Substitutions in a nanobody against a SocA-like Panacea domain protein

The target was the antitoxin SocA-like Panacea domain-containing protein from the Parcubacteria group: MGKPMEDYRKDIDSVLLMYSVLRRLGSGEVGTFSQRLRSQKTQYLAQTFGISPAYDFNLYFRGPYSPSLAHDLFKLRTEKVEPKVENFTPEELENRFEKAASFLKEKSIRELELITTLHWLQTVAKLPKDAASKKLRVIKESNQEETTKAEAYVEELCQL

The starting binder was this nanobody: DVQLVESGGGLVQPGGSLRLSCAASGRTISRYLMGWFRQAPGKEREFVVAIEWDGLTYDAVSLEGRFTISRDNAKNTVYLQINSLRPEDTAVYYCASDGLRSSDTDDDTEWFRYWGQGTLVTVSS

Backbone model:
Amino acid sequence: MGKPMEDYRKDIDSVLLMYSVLRRLGSGEVGTFSQRLRSQKTQYLAQTFGISPAYDFNLYFRGPYSPSLAHDLFKLRTEKVEPKVENFTPEELENRFEKAASFLKEKSIRELELITTLHWLQTVAKLPKDAASKKLRVIKESNQEETTKAEAYVEELCQL
Amino acid sequence: DVQLVESGGGLVQPGGSLRLSCAASGRTISRYLMGWFRQAPGKEREFVVAIEWDGLTYDAVSLEGRFTISRDNAKNTVYLQINSLRPEDTAVYYCASDGLRSSDTDDDTEWFRYWGQGTLVTVSS
């Protein structure tokens, strides 16, 4: 019998921290497809910047997605939990938050999907960079311009 | 060309259950986002539930888990199980298939390109 893949009962303090971070980043809503996907990509990046608790992400049709994150966000919405929107006390963490916010600023869901998918392929699937980019082009039908931009952003993420 | 044909609608009692079917042709449903929408008289078409290629599902939060999507890849068919039916569930139910890239739209219908003709579910009042 296999080990459980994901436990929907994350520690409550971790769930509330995740929610606070997403709401400060302008995400955390789950009412529409675009809101759900943006919340997923935002959390993927927030934990990459080290400012949010880690969720397990697998690669799905629309890029990395965490069902346990979706469950937690739906529960918070259903229970009408209000976020604690406040800055991090340690200056180092608040600086990392500001870098994450800047990185996310004015990027479309399409761009975030490409960036997070390429990052996942390199860091979780452990593909060499050229193989990861080739796979991105196949599974996302990205053109050269989109792929080159995603590569540059993923390189930025890998220098954190 | 892609065709989606819904069936299984009808008249049901409040508290009852119903299973709708959507037979697809022209595309292999296991490779696409498939979903269900509904449109009550005089209202906008609204999202109900969707399933992706690997079985990940998306539910409308307001429907409180009463609607379950599943599929049979061998029959190229998607199902909608509706439980604990209420009079406000009376609507034409539409099957839909993915067609567009990710978008920042708040209109969930823009995520789907192909649509069936619909099947009517009436919950007696």

Residues are numbered sequentially along each chain, not by an antibody scheme. All structures and effects on binding were computed with a model, not measured.

The site combined an aromatic surface (target Phe33, Tyr60, Phe61 and Tyr65) with positive charges (target Arg36, Arg38 and Arg62). The nanobody met it mainly through its CDR2 and CDR3 loops. Each step altered the working design, meaning the best so far, and only improvements were carried forward.

The first step changed Asp104 to Thr in CDR3. The aspartate formed a salt bridge with target Arg38, touched Ser108 and hydrogen-bonded to the Ile109 backbone. Predicted affinity decreased sharply, and no reliable pose emerged. Neutral, branched threonine probably could not replace the carboxylate's interactions.

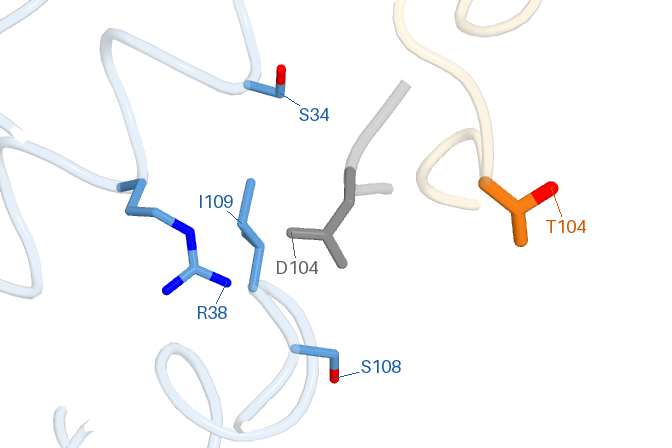
Binder Asp104 (gray) to Thr (orange), with target Ser34, Arg38, Ser108 and Ile109 in blue. Throughout, dashed lines are the polar contacts of just the one model drawn; some don't hold up in repeat predictions, and the text doesn't count them.

Next came Ser102 to Gln, at a CDR3 residue that grazed target Arg62, Ile109 and Arg110. Predicted binding was much weaker, and the binder's placement became uncertain. There may have been too little room for a longer side chain.

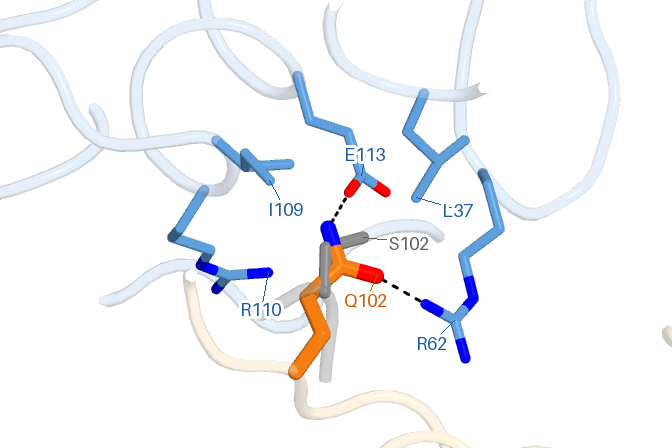
Ser102 to Gln, beside target Arg62, Ile109, Arg110 and Glu113.

The third step paired Tyr58 to Arg in CDR2 with Trp111 to Tyr in CDR3. Tyr58 lay against target Phe33 and Tyr65, and Trp111 against target Phe33, Ser34, Leu37 and Arg62. Predicted affinity decreased. Tyr111 kept the same partners, while Arg58 hydrogen-bonded to the target's Gly31 backbone but left Tyr65 and sat near Arg36. Charge repulsion may have contributed, though neither substitution was tested alone.

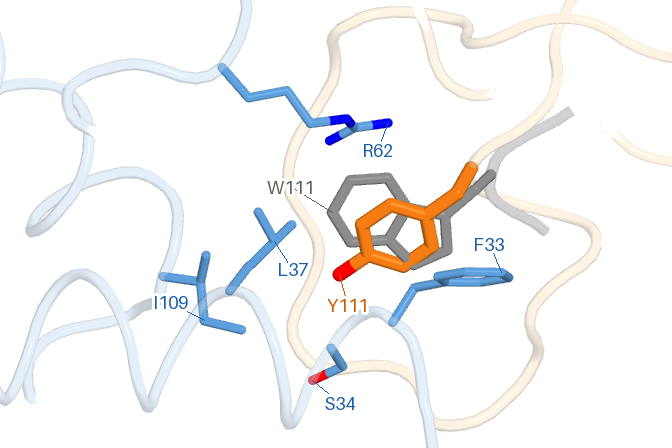
Trp111 to Tyr, with target Phe33, Ser34, Leu37 and Arg62.

Asp106 to Gln altered a CDR3 residue resting on target Thr32. A large decrease in predicted affinity followed, with no dependable model of the complex. The loop may have needed a short or acidic side chain here.

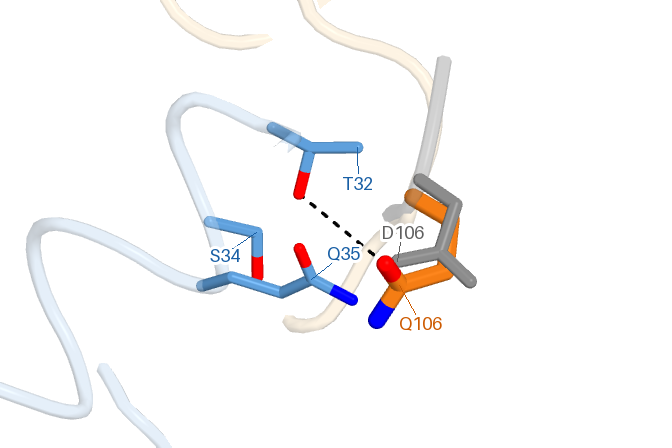
Asp106 to Gln, near target Thr32, Ser34 and Gln35.

Asp104 to Arg revisited the binder residue that engaged target Arg38, Ser108 and Ile109. Predicted binding was far weaker, and the pose was unresolved. Arginine would face a like charge, but the loss with neutral threonine suggested that removing aspartate was itself costly.

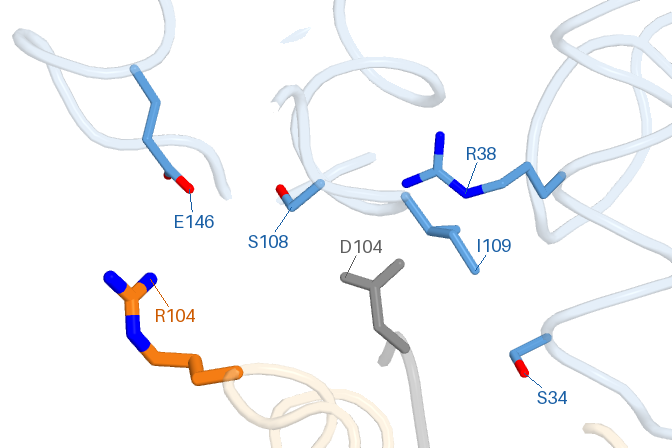
Asp104 to Arg, overlaid on the earlier pose with target Arg38, Ser108 and Ile109.

In CDR2, Leu56 to Ile reshaped a side chain touching target Tyr65 and Pro67. Predicted affinity fell steeply. Isoleucine retained only the Pro67 contact, although binder Ser102 gained a hydrogen bond to target Arg62. Branching closer to the backbone probably made the target's ring harder to reach.

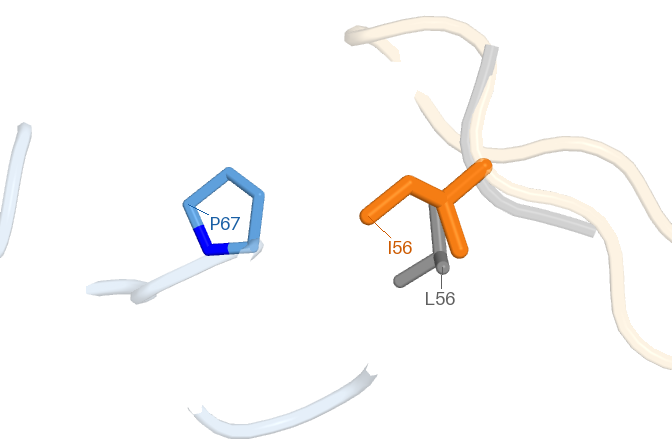
Leu56 to Ile, next to target Pro67.

The seventh step combined Tyr32 to Arg in CDR1 with Trp111 to Tyr. Tyr32 had no consistent partner, whereas Trp111 touched target Phe33, Ser34, Leu37 and Arg62. Predicted affinity increased, and both substitutions entered the working design. Tyr111 preserved those contacts, Arg32 brushed target Phe61, and binder Leu33 settled against that same ring. Binder Ser102 and Asp104 gained hydrogen bonds to target Arg110 and Ser108, respectively, while CDR3 lost its salt bridge to target Arg38 and hydrogen bonds to Ile109 and Ser34. The benefit may have come from this rearrangement and could not be assigned to either substitution.

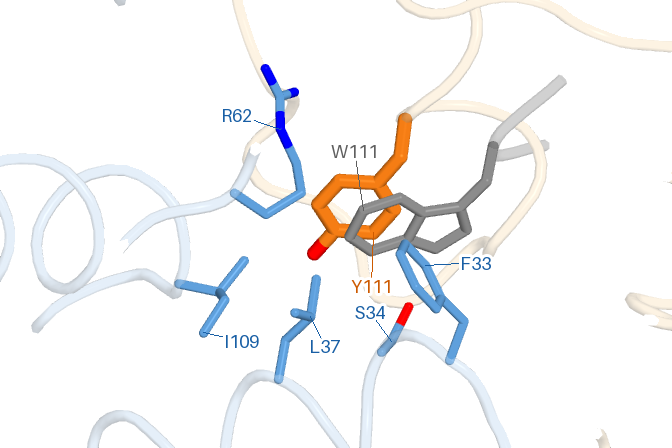
Trp111 to Tyr, among target Phe33, Ser34, Leu37 and Arg62.

Leu56 to Tyr followed, with the leucine now touching target Tyr60, Tyr65 and Pro67. Predicted binding was stronger, so Tyr56 was kept. It held those contacts and added a hydrogen bond to target Tyr65, while binder Asp104 gained one to the target's Arg110 backbone. Tyrosine's reach and hydroxyl, both lacking in isoleucine, likely suited this aromatic patch.

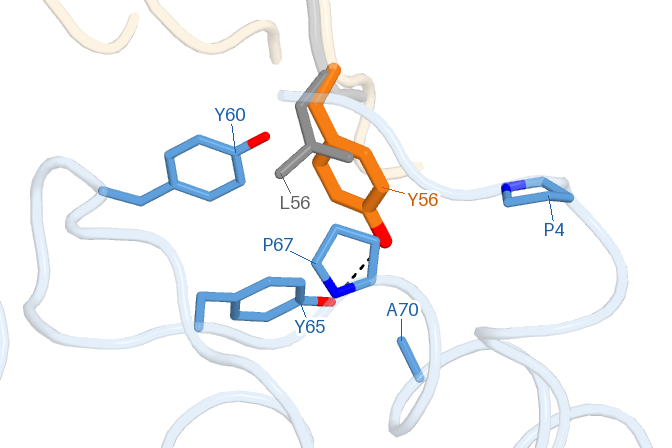
Leu56 to Tyr, with target Tyr60, Tyr65 and Pro67.

The ninth step changed Tyr58 to Ile and Asp59 to Asn in CDR2. Tyr58 contacted target Phe33 and Tyr65, and the Asp59 backbone hydrogen-bonded to target Arg36. Predicted affinity decreased greatly, leaving no trustworthy pose. Losing the ring, or the negative charge near that arginine, could have been responsible.

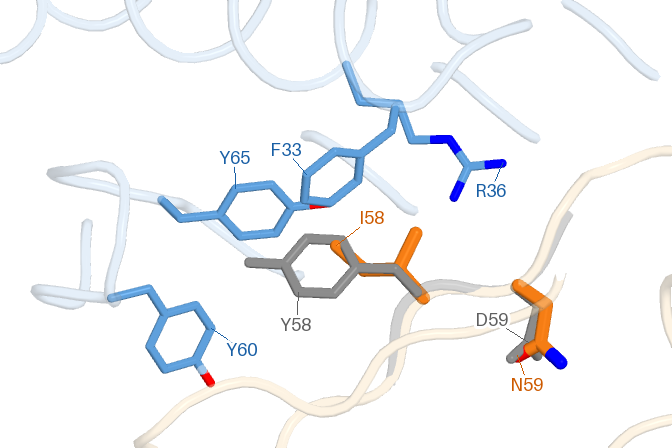
Tyr58 to Ile and Asp59 to Asn, overlaid on the earlier pose with target Phe33, Arg36 and Tyr65.

Asp98 to Glu lengthened a CDR3 side chain then resting against target Phe61. Predicted binding became much weaker. The pose shifted, with binder Glu98 and Glu52 both forming salt bridges to target Arg62. However, Glu52 lost target Tyr60 and Phe61, and binder Leu33 also left Phe61. The new charge pairs apparently did not repay those losses.

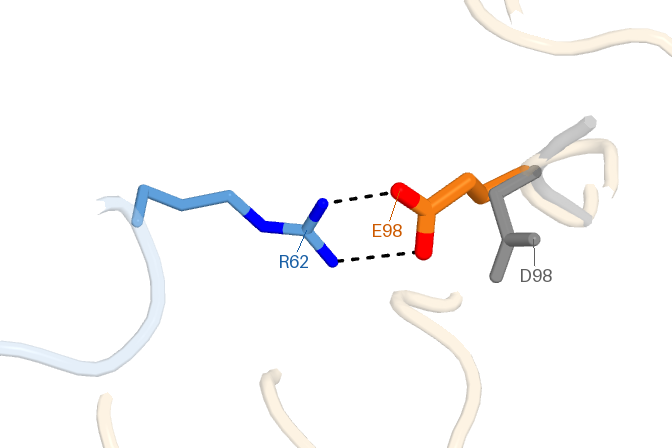
Asp98 to Glu, with target Arg62.

In CDR1, Arg31 to His replaced a residue in faint contact with target Phe61. The result was a decrease in predicted affinity. Histidine made the same marginal contact, so the contacts did not explain the difference.

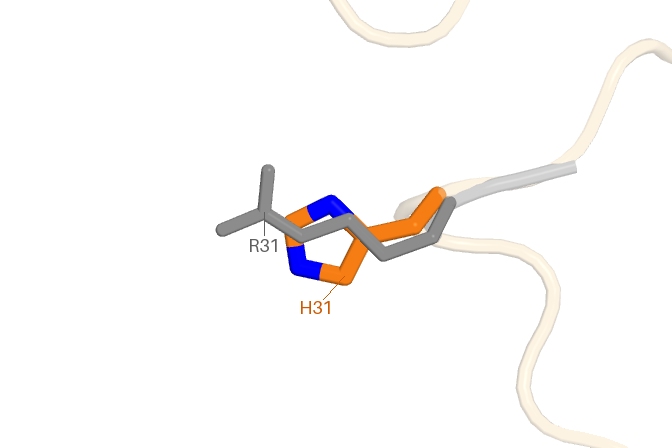
Arg31 to His, with no target residue close enough to be drawn.

The twelfth step joined Leu33 to Ala in CDR1 with Tyr111 to Trp. Leu33 touched target Phe33 and Phe61, and Tyr111 touched target Phe33, Ser34, Leu37 and Arg62. Predicted affinity dropped sharply, and the binder could not be placed reliably. Alanine may have left a hydrophobic gap, or tryptophan may no longer have fitted.

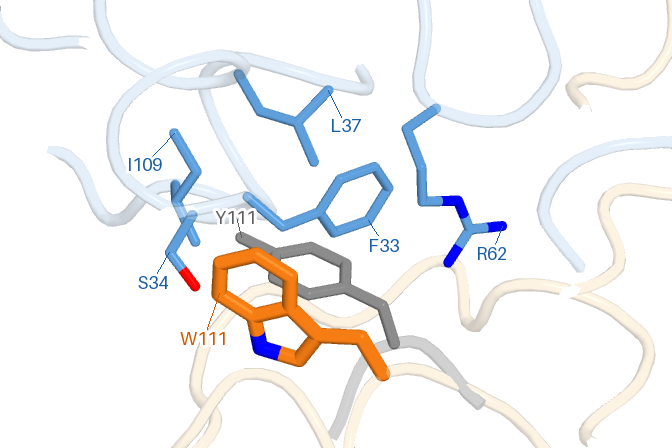
Tyr111 to Trp, overlaid on the earlier pose with target Phe33, Ser34, Leu37 and Arg62.

Leu33 to Phe enlarged the binder residue lying against target Phe33 and Phe61. Predicted binding was far weaker. The new ring kept both partners, but binder Gly99 lost its backbone hydrogen bond to target Arg62, and binder Leu100 lost target Phe61 and Ile139. The extra bulk probably displaced CDR3.

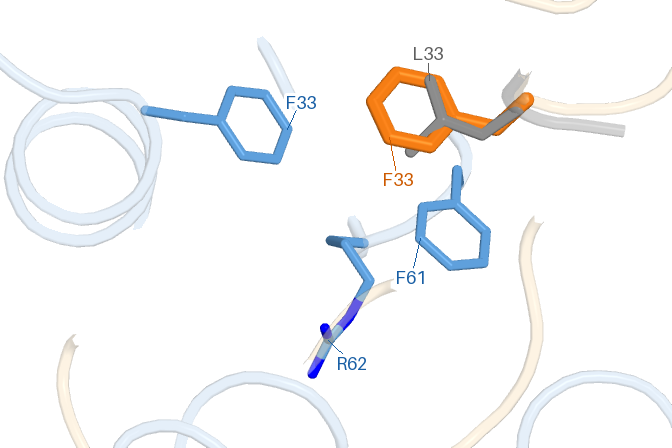
Binder Leu33 to Phe, with target Phe33, Phe61 and Arg62.

Glu52 to Arg and Asp54 to Asn were then made together in CDR2. Both acids touched target Tyr60, with Asp54 hydrogen-bonding to it and Glu52 to the target's Phe61 backbone. Predicted affinity decreased steeply, without a credible pose. Replacing two acids and adding a positive charge plausibly suited this arginine-rich site poorly.

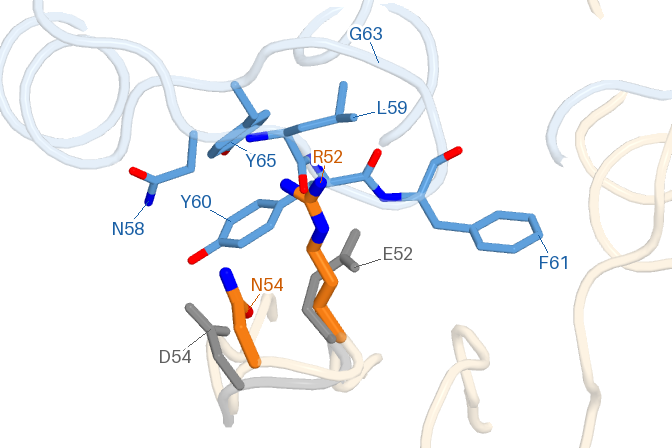
Glu52 to Arg and Asp54 to Asn, overlaid on the earlier pose with target Tyr60, Phe61 and Tyr65.

The fifteenth step combined Tyr58 to Arg with Asp98 to Glu. Tyr58 lay against target Phe33 and Tyr65, and Asp98 against target Phe61. Predicted affinity increased, and both joined the working design. In a shifted pose, Glu98 touched target Phe61 and formed a salt bridge with Arg62, while Arg58 reached target Phe74 despite lying near Arg36. Binder Arg27 paired with target Glu141, and binder Arg32 and Ala50 met target Phe61 and Phe33, respectively, although Leu33 and Glu52 in the binder lost the same contacts as with Glu98 alone. Since Glu98 alone had been very costly in this same background, its value apparently depended on Arg58, perhaps through the new pose.

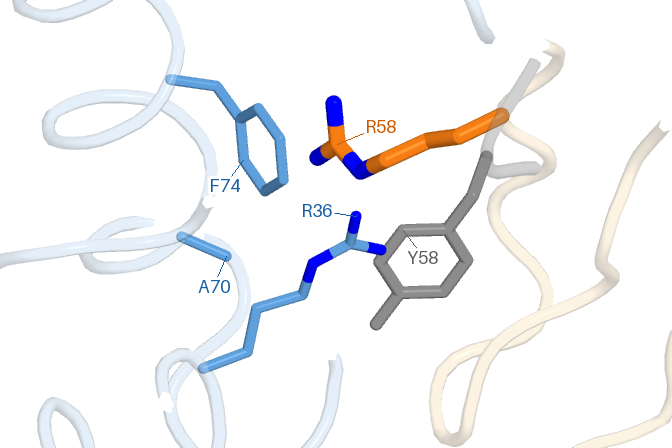
Tyr58 to Arg, with target Arg36, Ala70 and Phe74.

Glu98 to Pro was next paired with Tyr111 to Trp. Glu98 engaged target Phe61 and Arg62, while Tyr111 touched target Phe33 and Leu37. Predicted binding was much weaker, and no convincing complex emerged. Proline cannot form the salt bridge and restricts the backbone, but the bulkier tryptophan may also have contributed.

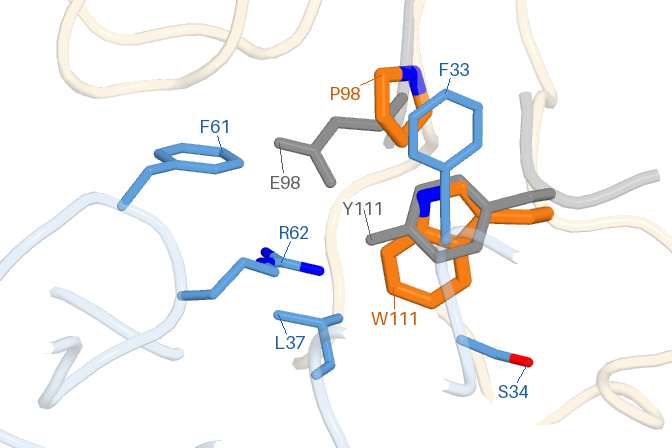
Glu98 to Pro and Tyr111 to Trp, overlaid on the earlier pose with target Phe33, Leu37, Phe61 and Arg62.

The best design came from the fifteenth step and had far stronger predicted binding than the start. It carried Tyr32 to Arg, Leu56 to Tyr, Tyr58 to Arg, Asp98 to Glu and Trp111 to Tyr: DVQLVESGGGLVQPGGSLRLSCAASGRTISRRLMGWFRQAPGKEREFVVAIEWDGYTRDAVSLEGRFTISRDNAKNTVYLQINSLRPEDTAVYYCASEGLRSSDTDDDTEYFRYWGQGTLVTVSS

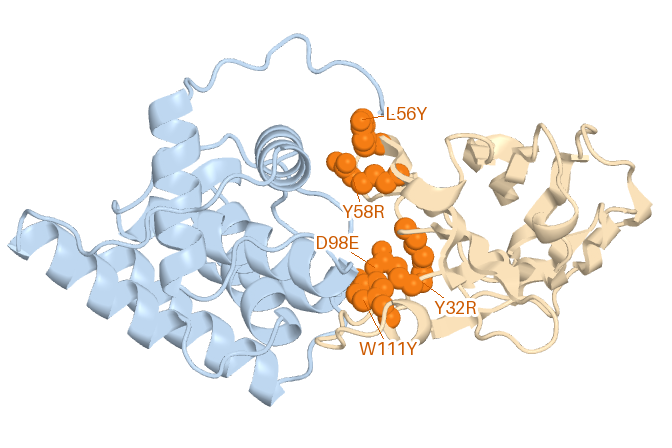
The final complex, with the target pale blue, the binder pale orange and the substituted side chains as orange spheres.

Overall, the predictions favored a binder that covered the target's aromatic surface and offered acids to its arginines. In the final model, binder Leu33, Phe47, Trp53, Tyr111 and Phe112 surrounded target Phe33, while binder Arg31, Arg32, Trp53 and Leu100 met target Phe61. Binder Glu52, Glu98 and Asp104 paired with target Arg36, Arg62 and Arg38, respectively, and binder Arg27 and Arg101 with target Glu141 and Glu146.

Within the binder, the predictions favored a medium-sized hydrophobic residue at 33, arginine at 31, a small serine at 102, and aspartates at 104 and 106. Arg32 with Tyr111, and Arg58 with Glu98, were supported only as pairs. Tyrosine at 56 helped when introduced, although it was not among the final pose's contacts. The changes to avoid were isoleucine at 56, extra bulk at 33 or 102, and removal of interface acids, which lowered predicted affinity in every variant that included it.